# Fitting an antibody to a DsrH/TusB sulfur metabolism protein

The site posed a problem of mixed chemistry. Its helices, strands and loops placed leucine, valine and tryptophan among acidic and basic side chains, so a binder had to cover nonpolar surface without stranding charges. The target was a DsrH/TusB family sulfur metabolism protein from an unclassified Psychrosphaera, and the binder was an antibody Fv. Every structure and binding outcome here was computed, not measured.

Target sequence: MTTTNSLHILFTSDQWNNVKQLLSSGDKVVFTQDAVYRLPTIKPIDNISFFARELDCSARHIRENEHFEMINDLQWVEFCESANNILSW

Starting Fv: VH: EVQLVESGGGLVQPGGSLRLSCAASGFTARISFAHWVRQAPGKGLEWVASILFNGKLTYYADSVKGRFTISADTSKNTAYLQMNSLRAEDTAVYYCARSGYDDDTGVLFFPQYWGQGTLVTVSS VL: DIQMTQSPSSLSASVGDRVTITCRASQSIYNSLAWYQQKPGKAPKLLIYSASSLQSGVPSRFSGSRSGTDFTLTISSLQPEDFATYYCQQADITLQTSTFGQGTKVEIK

Predicted starting complex, target first:
């Protein structure tokens, strides 16, 4: 393994400011549940990848935009399987 | 054909410990979950714990957090439930169950395959 | 925590009847709900997942539907082998908990 990056999983909309302060280059951020309500306001951050759980977006009528990628539950599991470090918010 | 066999149940005194095992055969999904679901005599189903087989994701019911530990040995296709500080209300048939993806992510976390159950009785 | 309120707790019906069983979630869970059948002395069997998708090998007389936070399992024409207890389960791969409803016992008259 060359680079080990953290996977940050957000569950509520009020944790983004805390997560943002802890990001390192190469980290992935996945918005789930009510956290997807933050997505319309997310700005790009260099070397940080943003994702949103497709089902949670569909349930809450959150549209995809250029700043994040929607993922299904298989992709979510694959992210968790490949991550060296998982942080839940 | 998928088969799940639980073992390790029995009679134990309050405060005691037991370790349950769930060996699977015929289940080969690359990414999978194991689940423990219990049913007290004459009562409904209660989810207990779940684990992603690489061990990175574990989930526990509030009623068992801090007392029970779920684990998995991928090389043996076996899940375990270590039960400590047992209480009378933990008396139940404990089912193991497995889920995993094949070509439909909608079923990924809903138990598809179930064992026969093993009885745990916590009684003085 | 998400609570699942299942109703009725029991019902009696005749062979051929249309039977409906409901679960209500205490908050939105979208389609993250499954239905199970359990016969006496046996492990549960998955019938419906994702609220309305029929599991392989399950007879087509079983169906599931969602309206908001209300979920319904329907048996269109009850058969003698459908005597069992039925459970809904909320489960979501991203949540830290999962919840079963209390169950509905279906008795054949």
């Amino acid at each position: 393994m060359t680079t080990t990056n953290s996977l940050h999983i957000l569950f509520t909309s009020d944790q983004w400011n805390n997560v943002k302060q802890l990001l390192s280059s190469g980290d992935k951020v996945v918005f789930t549940q009510d956290a997807v309500y933050r997505l319309p306001t997310i700005k790009p951050i260099d070397n940080i990848s943003f994702f949103a759980r497709e089902l949670d977006c569909s349930a809450r009528h959150i549209r995809e935009n250029e700043h994040f990628e929607m993922i299904n539950d298989l992709q979510w599991v694959e992210f968790c399987e490949s991550a060296n470090n998982i942080l839940s918010w | 054909e998928v088969q799940l066999v639980e073992s390790g149940g029995g009679l134990v005194q309050p405060g005691g410990s037991l370790r349950l095992s769930c060996a699977a055969s015929g289940f080969t999904a690359r990414i999978s979950f194991a689940h423990w679901v219990r049913q007290a005599p004459g009562k409904g189903l209660e989810w207990v714990a779940s684990i992603l087989f690489n061990g990175k994701l574990t989930y526990y019911a509030d009623s068992v957090k801090g007392r029970f530990t779920i684990s998995a040995d991928t090389s043996k296709n076996t899940a375990y439930l270590q039960m400590n500080s047992l209480r009378a209300e933990d008396t139940a048939v404990y089912y193991c169950a497995r889920s995993g993806y094949d070509d439909d992510t909608g079923v990924l976390f809903f138990p598809q395959y179930w064992g026969q159950g093993t009885l745990v009785t916590v009684s003085s | 925590d998400i609570q699942m309120t299942q109703s009725p707790s029991s019902l009696s019906a005749s062979v051929g009847d249309r039977v409906t069983i409901t679960c209500r979630a205490s908050q939105s869970i979208y389609n993250s709900l499954a239905w199970y059948q359990q016969k006496p002395g046996k492990a549960p069997k998955l019938l419906i997942y994702s609220a309305s998708s029929l599991q392989s090998g399950v007879p087509s007389r079983f169906s599931g539907s969602r309206s908001g936070t209300d979920f319904t399992l329907t048996i269109s024409s009850l058969q003698p082998e459908d005597f069992a207890t039925y459970y809904c389960q909320q489960a979501d791969i991203t949540l830290q908990t999962s919840t079963f409803g209390q169950g509905t016992k279906v008795e054949i008259k």

Numbering runs sequentially along each chain. Antibody residues are marked heavy-chain or light-chain, and unmarked residues belong to the target.

At the start, the heavy chain lay against the helix carrying L74, V77, E78 and E81. The light chain reached Q33, R53 and W76 through CDR-L3, and L55 and A59 through CDR-L1. Each design was built on the running best and compared with it.

## Light-chain I93L and T94P

With light-chain I93L and T94P, predicted binding was weaker than in the starting design. The CDR-L3 isoleucine had packed against D73 and W76, whereas leucine found no lasting contact. Proline still touched R53 and W76 but lost threonine's packing on T32 and hydrogen bond to Q33. It has no hydroxyl and restricts the backbone, and either could have mattered.

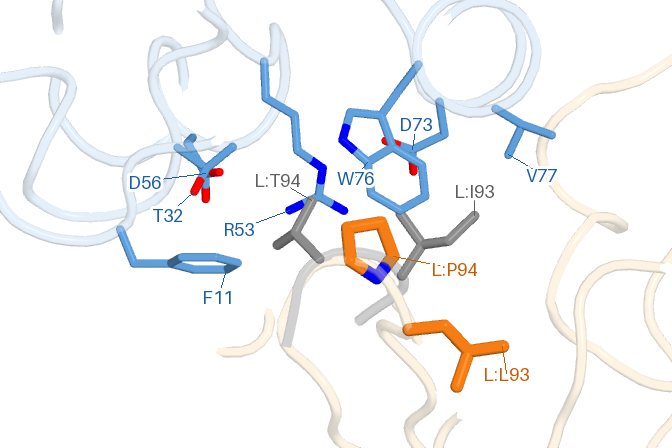
Light-chain T94P and I93L near T32, R53, D73 and W76, with old side chains gray, new ones orange and target residues blue. Dashes in these pictures mark polar contacts in a single prediction; a bond that most other predictions lack is treated as absent in the text.

## Heavy-chain I31H and D102N

Heavy-chain I31H with D102N gave higher predicted affinity and became the running best. In CDR-H1, isoleucine had only packed against V77, E78 and E81. Histidine packed against L74, E78 and E81 and hydrogen-bonded to E81, plausibly because a polar ring suits acidic neighbors. Heavy-chain N54 also gained a bond to the E81 backbone. The CDR-H3 edit made no steady contact before or after, but removing a negative charge may have contributed.

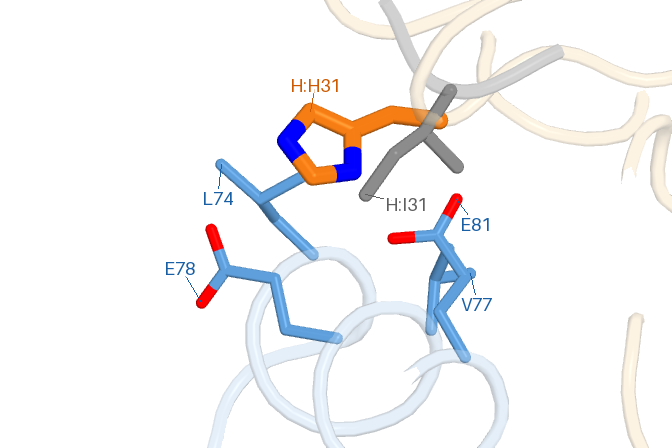
Heavy-chain I31H beside L74, V77, E78 and E81.

## Light-chain I93V and T94F

Light-chain I93V and T94F were predicted to be strongly favorable, and both were carried forward. Phenylalanine gave up threonine's hydrogen bonds to Q33 and R53 and its contact with F11, but kept T32, R53 and W76 and reached I71, N72 and D73. Valine packed against D73 and W76 and bonded to W76 through its backbone. The ring probably filled space that threonine could not, although the smaller neighbor may have shared the credit.

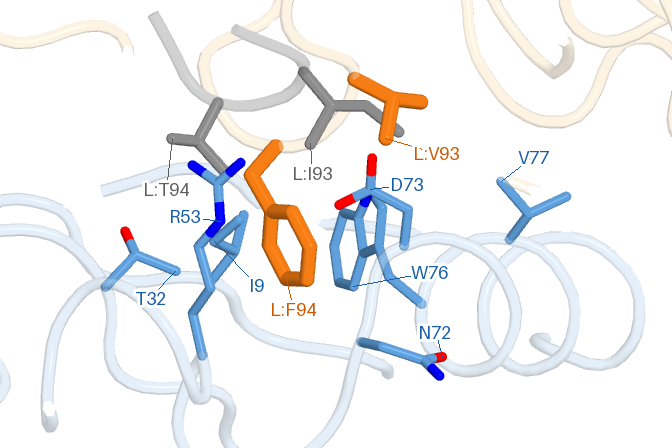
Light-chain T94F and I93V among T32, R53, N72, D73 and W76.

## Heavy-chain H31V and light-chain L95F

Once heavy-chain H31V and light-chain L95F were introduced, the Fv became a much weaker binder in the prediction. No reliable binding arrangement emerged, so the new contacts could not be read. Valine could not reproduce histidine's side-chain bond to E81, and phenylalanine might have crowded the spot where the CDR-L3 leucine met F11 and Q33.

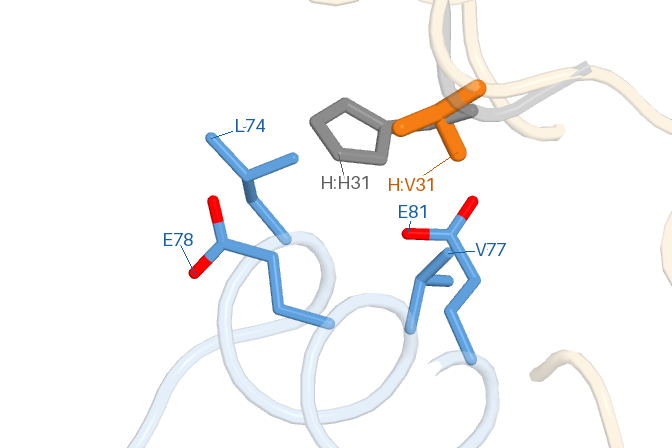
Heavy-chain H31V laid onto the earlier pose, near L74, V77, E78 and E81.

## Heavy-chain H31Q and light-chain S32L

In the variant with heavy-chain H31Q and light-chain S32L, modelled binding was weaker than in the running best. Glutamine kept a hydrogen bond to E81 but lost histidine's packing against L74, V77 and E78, suggesting that the bond was only part of the ring's value. In CDR-L1, leucine traded serine's glancing contact with R53 for packing on L55. Heavy-chain N54 also lost its bond to E81.

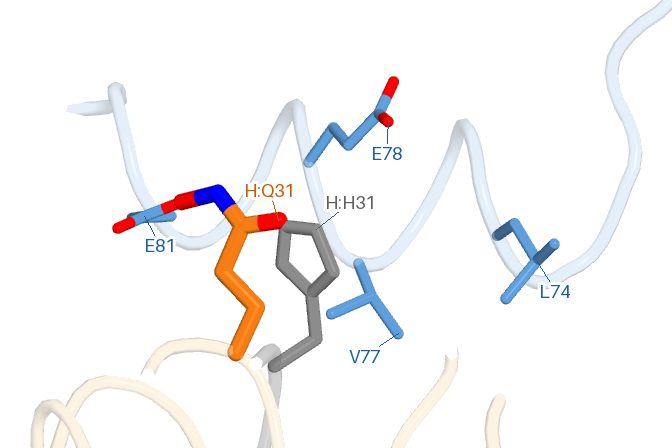
Heavy-chain H31Q with L74, V77, E78 and E81.

## Heavy-chain K56R and light-chain D92V

Predicted affinity for heavy-chain K56R with light-chain D92V was far lower. The CDR-H2 lysine had bonded to the backbone of both E81 and A83, and arginine kept only the A83 bond. Valine removed the CDR-L3 salt bridge to R53 without replacing it, and light-chain Y30 and V93 lost their bonds to D56 and W76. This loosening of polar contacts on both chains probably explained the drop.

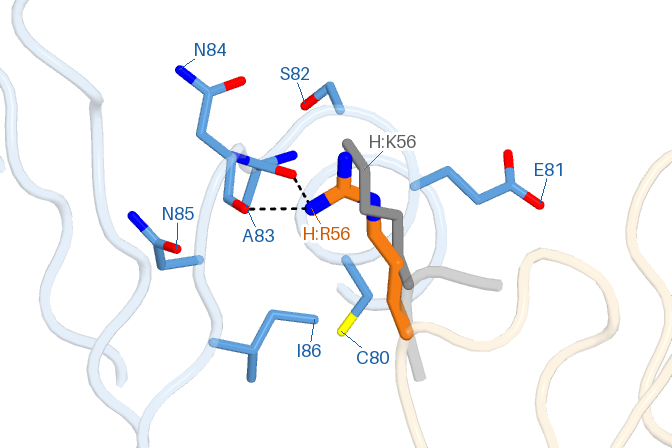
Heavy-chain K56R near C80, E81, A83 and I86.

## Light-chain Y30L and Q96T

Light-chain Y30L and Q96T were computed to be strongly unfavorable. The CDR-L1 tyrosine had packed against L55 and A59 while bonding to D56 and the L55 backbone, and leucine kept only the L55 packing. In CDR-L3, the shorter threonine lost glutamine's bond to S88. Both edits removed polar links, so neither could be singled out.

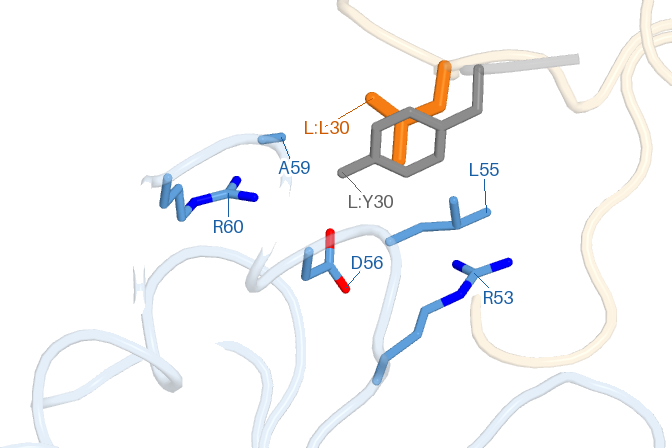
Light-chain Y30L beside L55, D56, A59 and R60.

## Heavy-chain L52G and L108V

With heavy-chain L52G and L108V in place, the Fv was expected to bind much less tightly. The CDR-H2 leucine had covered V77, C80 and E81, and the CDR-H3 leucine had met D73. Neither smaller replacement kept a steady contact, and neighboring contacts with E81 and I86 also disappeared. Leucine's reach seemed to matter at one or both positions.

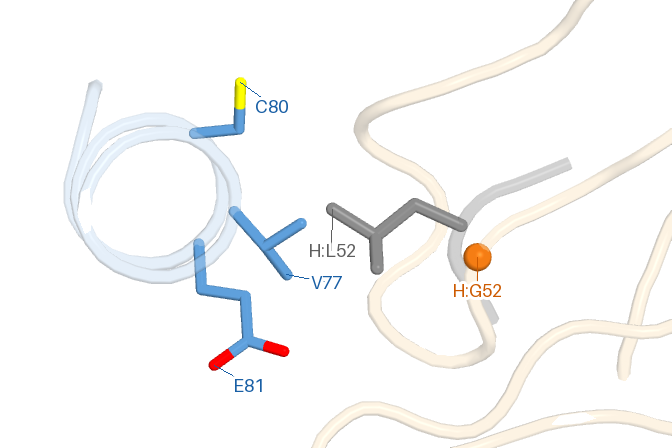
Heavy-chain L52G opposite V77, C80 and E81.

## Heavy-chain F33Y and N54S

In the heavy-chain F33Y and N54S variant, predicted binding was about as strong as in the running best, which stayed in place. The CDR-H1 tyrosine only brushed V77, where phenylalanine had packed. In CDR-H2, serine replaced asparagine's bond to the E81 backbone with a different bond to E81. These conservative swaps appeared tolerable despite a few lost contacts nearby.

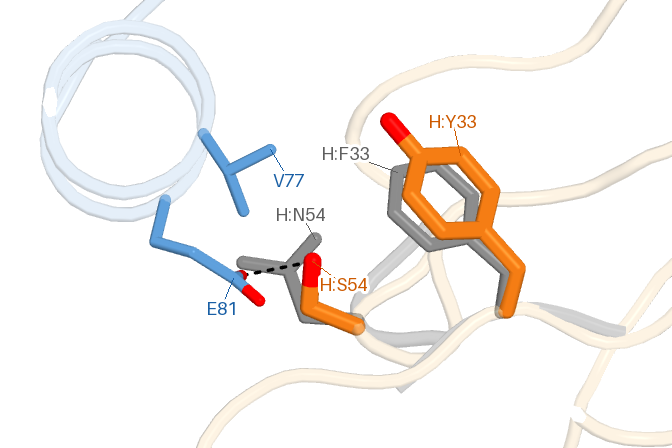
Heavy-chain N54S and F33Y near V77 and E81.

## Heavy-chain K56F and light-chain F94V

Heavy-chain K56F with light-chain F94V had far lower computed affinity. The new heavy-chain ring rested on E81 but could not donate lysine's hydrogen bonds to the E81 and A83 backbone. The light-chain valine picked up F11 but fell short of I71, N72 and D73. Being nonpolar was probably not enough at that position without the size to fill it.

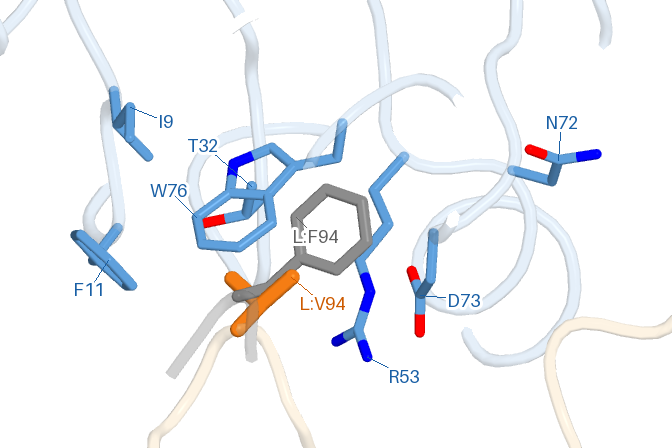
Light-chain F94V among F11, T32, R53, N72, D73 and W76.

## Heavy-chain Y101M and light-chain Y30W

The prediction for heavy-chain Y101M and light-chain Y30W was unfavorable. Methionine lost the CDR-H3 tyrosine's packing against L74. Tryptophan preserved the CDR-L1 packing on L55 and A59 but not the bonds to D56 and the L55 backbone. Like leucine before it, tryptophan lacked the hydroxyl, which hinted that tyrosine offered more than bulk there.

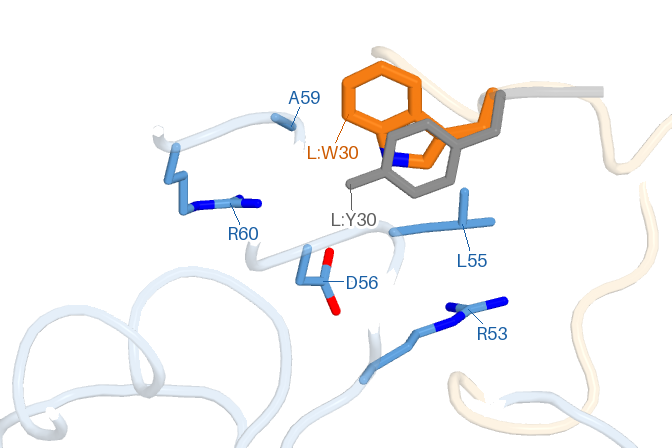
Light-chain Y30W alongside L55, D56, A59 and R60.

## Heavy-chain Y59W and light-chain D92W

After heavy-chain Y59W and light-chain D92W, the Fv became a weaker predicted binder. The CDR-H2 tyrosine had only grazed W76, and its replacement made no lasting contact. The light-chain tryptophan exchanged the R53 salt bridge for a backbone bond to R53 and packing on L55. The pose shifted, and light-chain Y30 lost its contacts with D56 and A59, perhaps the price of accommodating a large ring.

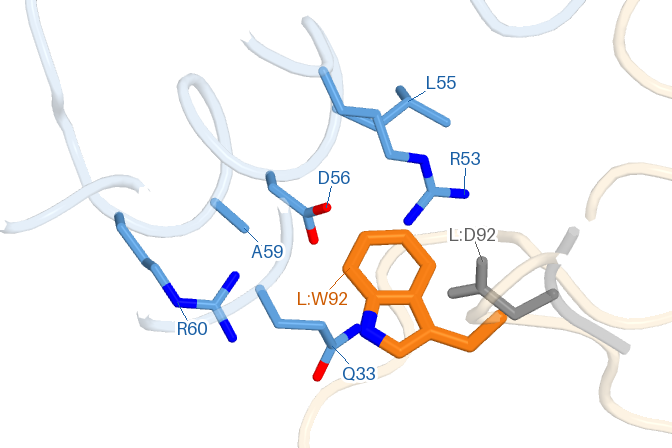
Light-chain D92W near R53, L55, D56 and A59, with the old binder laid onto the new pose.

## Heavy-chain L52F and light-chain D92G

For heavy-chain L52F and light-chain D92G, modelled binding was much weaker than in the running best. The Fv found no trustworthy placement, leaving only the old contacts to reason from. Glycine could not form the salt bridge to R53, and phenylalanine may have been too bulky for leucine's place against V77, C80 and E81.

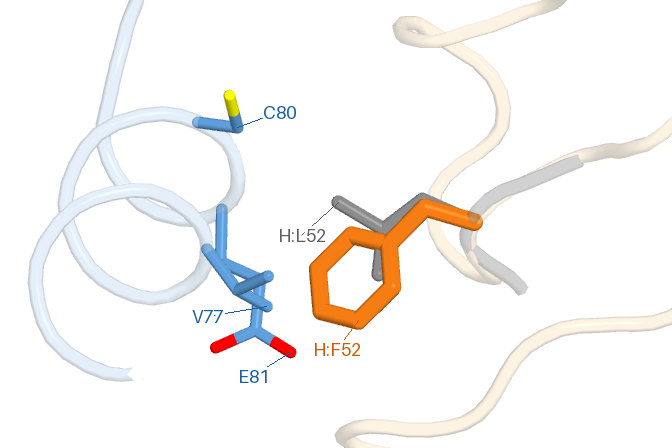
Heavy-chain L52F laid onto the earlier pose, facing V77, C80 and E81.

## Heavy-chain Y59P and Y101L

Heavy-chain Y59P with Y101L had higher predicted affinity and became the running best. Leucine packed against L74, as tyrosine had. Proline gave up the faint contact with W76, and heavy-chain H31 lost its packing on V77. The contacts did not explain the gain. Leucine may have fitted L74 more neatly, or proline may have changed the shape of CDR-H2.

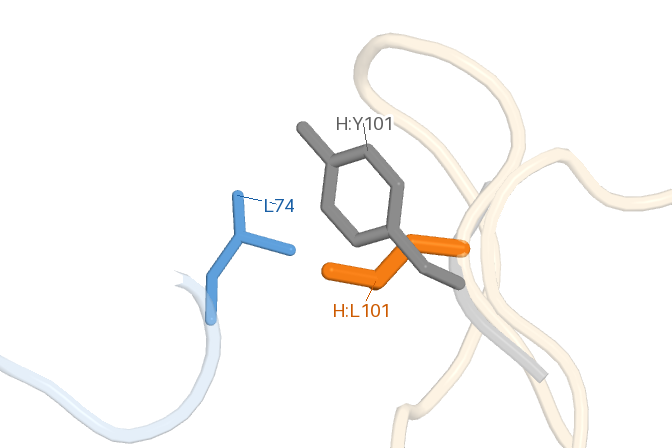
Heavy-chain Y101L against L74.

## Heavy-chain L52F and L108H

Heavy-chain L52F and L108H were strongly unfavorable in the prediction. No dependable arrangement of the complex was found. Histidine put a polar ring where leucine had packed against D73 and V77. Both designs containing heavy-chain L52F had now fared this way, which suggested crowding, though that edit was never tested alone.

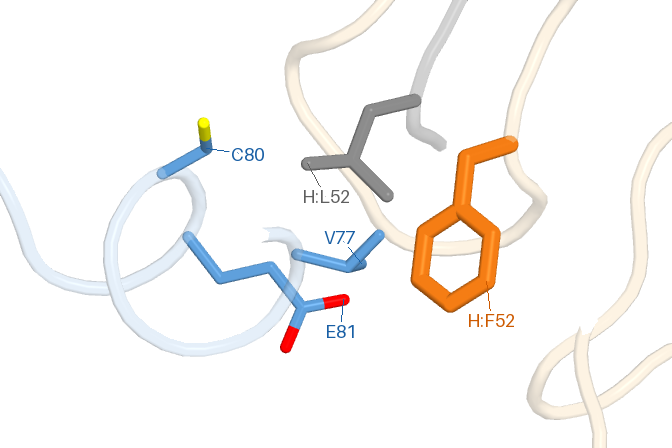
Heavy-chain L52F near V77, C80 and E81.

## Heavy-chain L101I and light-chain F94G

Introducing heavy-chain L101I and light-chain F94G made the Fv a far weaker binder in the model. Isoleucine only grazed L74. Glycine removed the ring's broad packing, leaving faint contacts with F11, R53 and W76. Light-chain D92 now sat near the like charges of D56 and D73, and light-chain Y30 and V93 lost hydrogen bonds. The ring may therefore have helped position its neighbors.

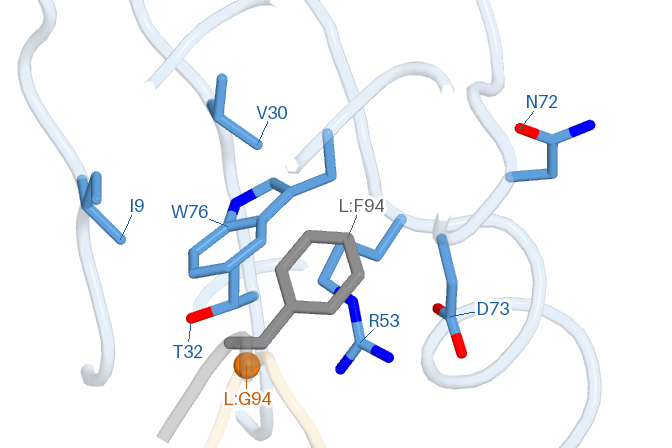
Light-chain F94G amid T32, R53, N72, D73 and W76.

## Heavy-chain H31V and light-chain V93F

With heavy-chain H31V and light-chain V93F, computed binding was much weaker than in the running best. The heavy-chain valine packed against L74 and V77 but left E78 and E81. The new light-chain phenylalanine touched W76 but lost the backbone bond to it and the D73 contact. It may also have displaced light-chain F94, which lost I71 and N72. A salt bridge from heavy-chain R30 to E78 did not make up the difference.

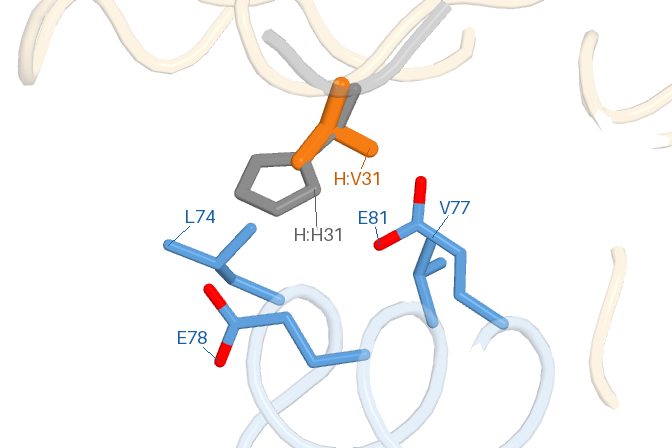
Heavy-chain H31V opposite L74, V77, E78 and E81.

## Heavy-chain H31K and K56F

Predicted affinity with heavy-chain H31K and K56F was far lower. No credible pose resulted. A lysine near E78 and E81 offered complementary charge but lacked histidine's flat packing surface, while phenylalanine removed the donor to the E81 and A83 backbone. Either loss could have been responsible.

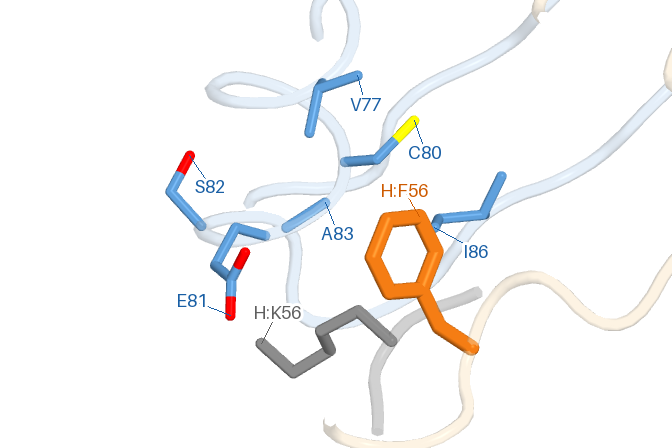
Heavy-chain K56F near C80, E81, A83 and I86.

## What the predictions favored

The best design overall carried heavy-chain I31H, Y59P, Y101L and D102N with light-chain I93V and T94F. It was predicted to bind far better than the start, with a confidently modelled interface.

Final Fv: VH: EVQLVESGGGLVQPGGSLRLSCAASGFTARHSFAHWVRQAPGKGLEWVASILFNGKLTPYADSVKGRFTISADTSKNTAYLQMNSLRAEDTAVYYCARSGLNDDTGVLFFPQYWGQGTLVTVSS VL: DIQMTQSPSSLSASVGDRVTITCRASQSIYNSLAWYQQKPGKAPKLLIYSASSLQSGVPSRFSGSRSGTDFTLTISSLQPEDFATYYCQQADVFLQTSTFGQGTKVEIK

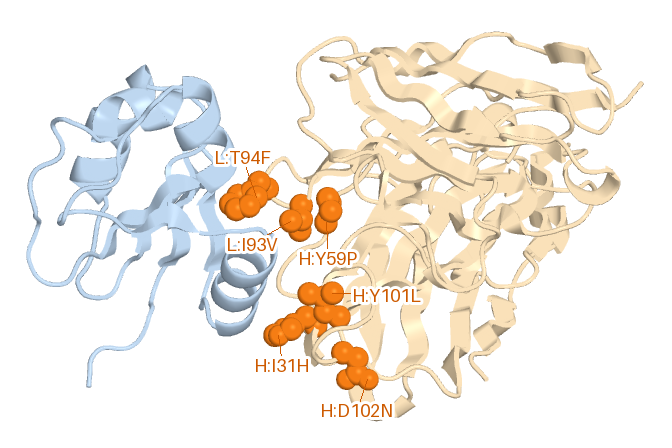
The final complex, with the target pale blue, the binder pale orange and side chains that differ from the start as orange spheres.

Because edits came in pairs, each preference remained an inference. On the light chain, the predictions favored a large aromatic at position 94, among T32, R53, I71 and W76, with a compact valine beside it at 93. They also favored aspartate at light-chain 92 to pair with R53, and tyrosine at light-chain 30 to combine packing with hydrogen bonds around D56.

On the heavy chain, they favored histidine at 31 to pack and bond near E81, lysine at 56 for the E81 and A83 backbone, and leucines at 52, 101 and 108 to cover the helix from D73 to E81.

The predictions argued against shrinking light-chain F94 or heavy-chain L52 and L108, placing bulky rings at heavy-chain 52 or light-chain 93, and trading the polar anchors at heavy-chain 31 and 56 or light-chain 30 and 92 for nonpolar side chains.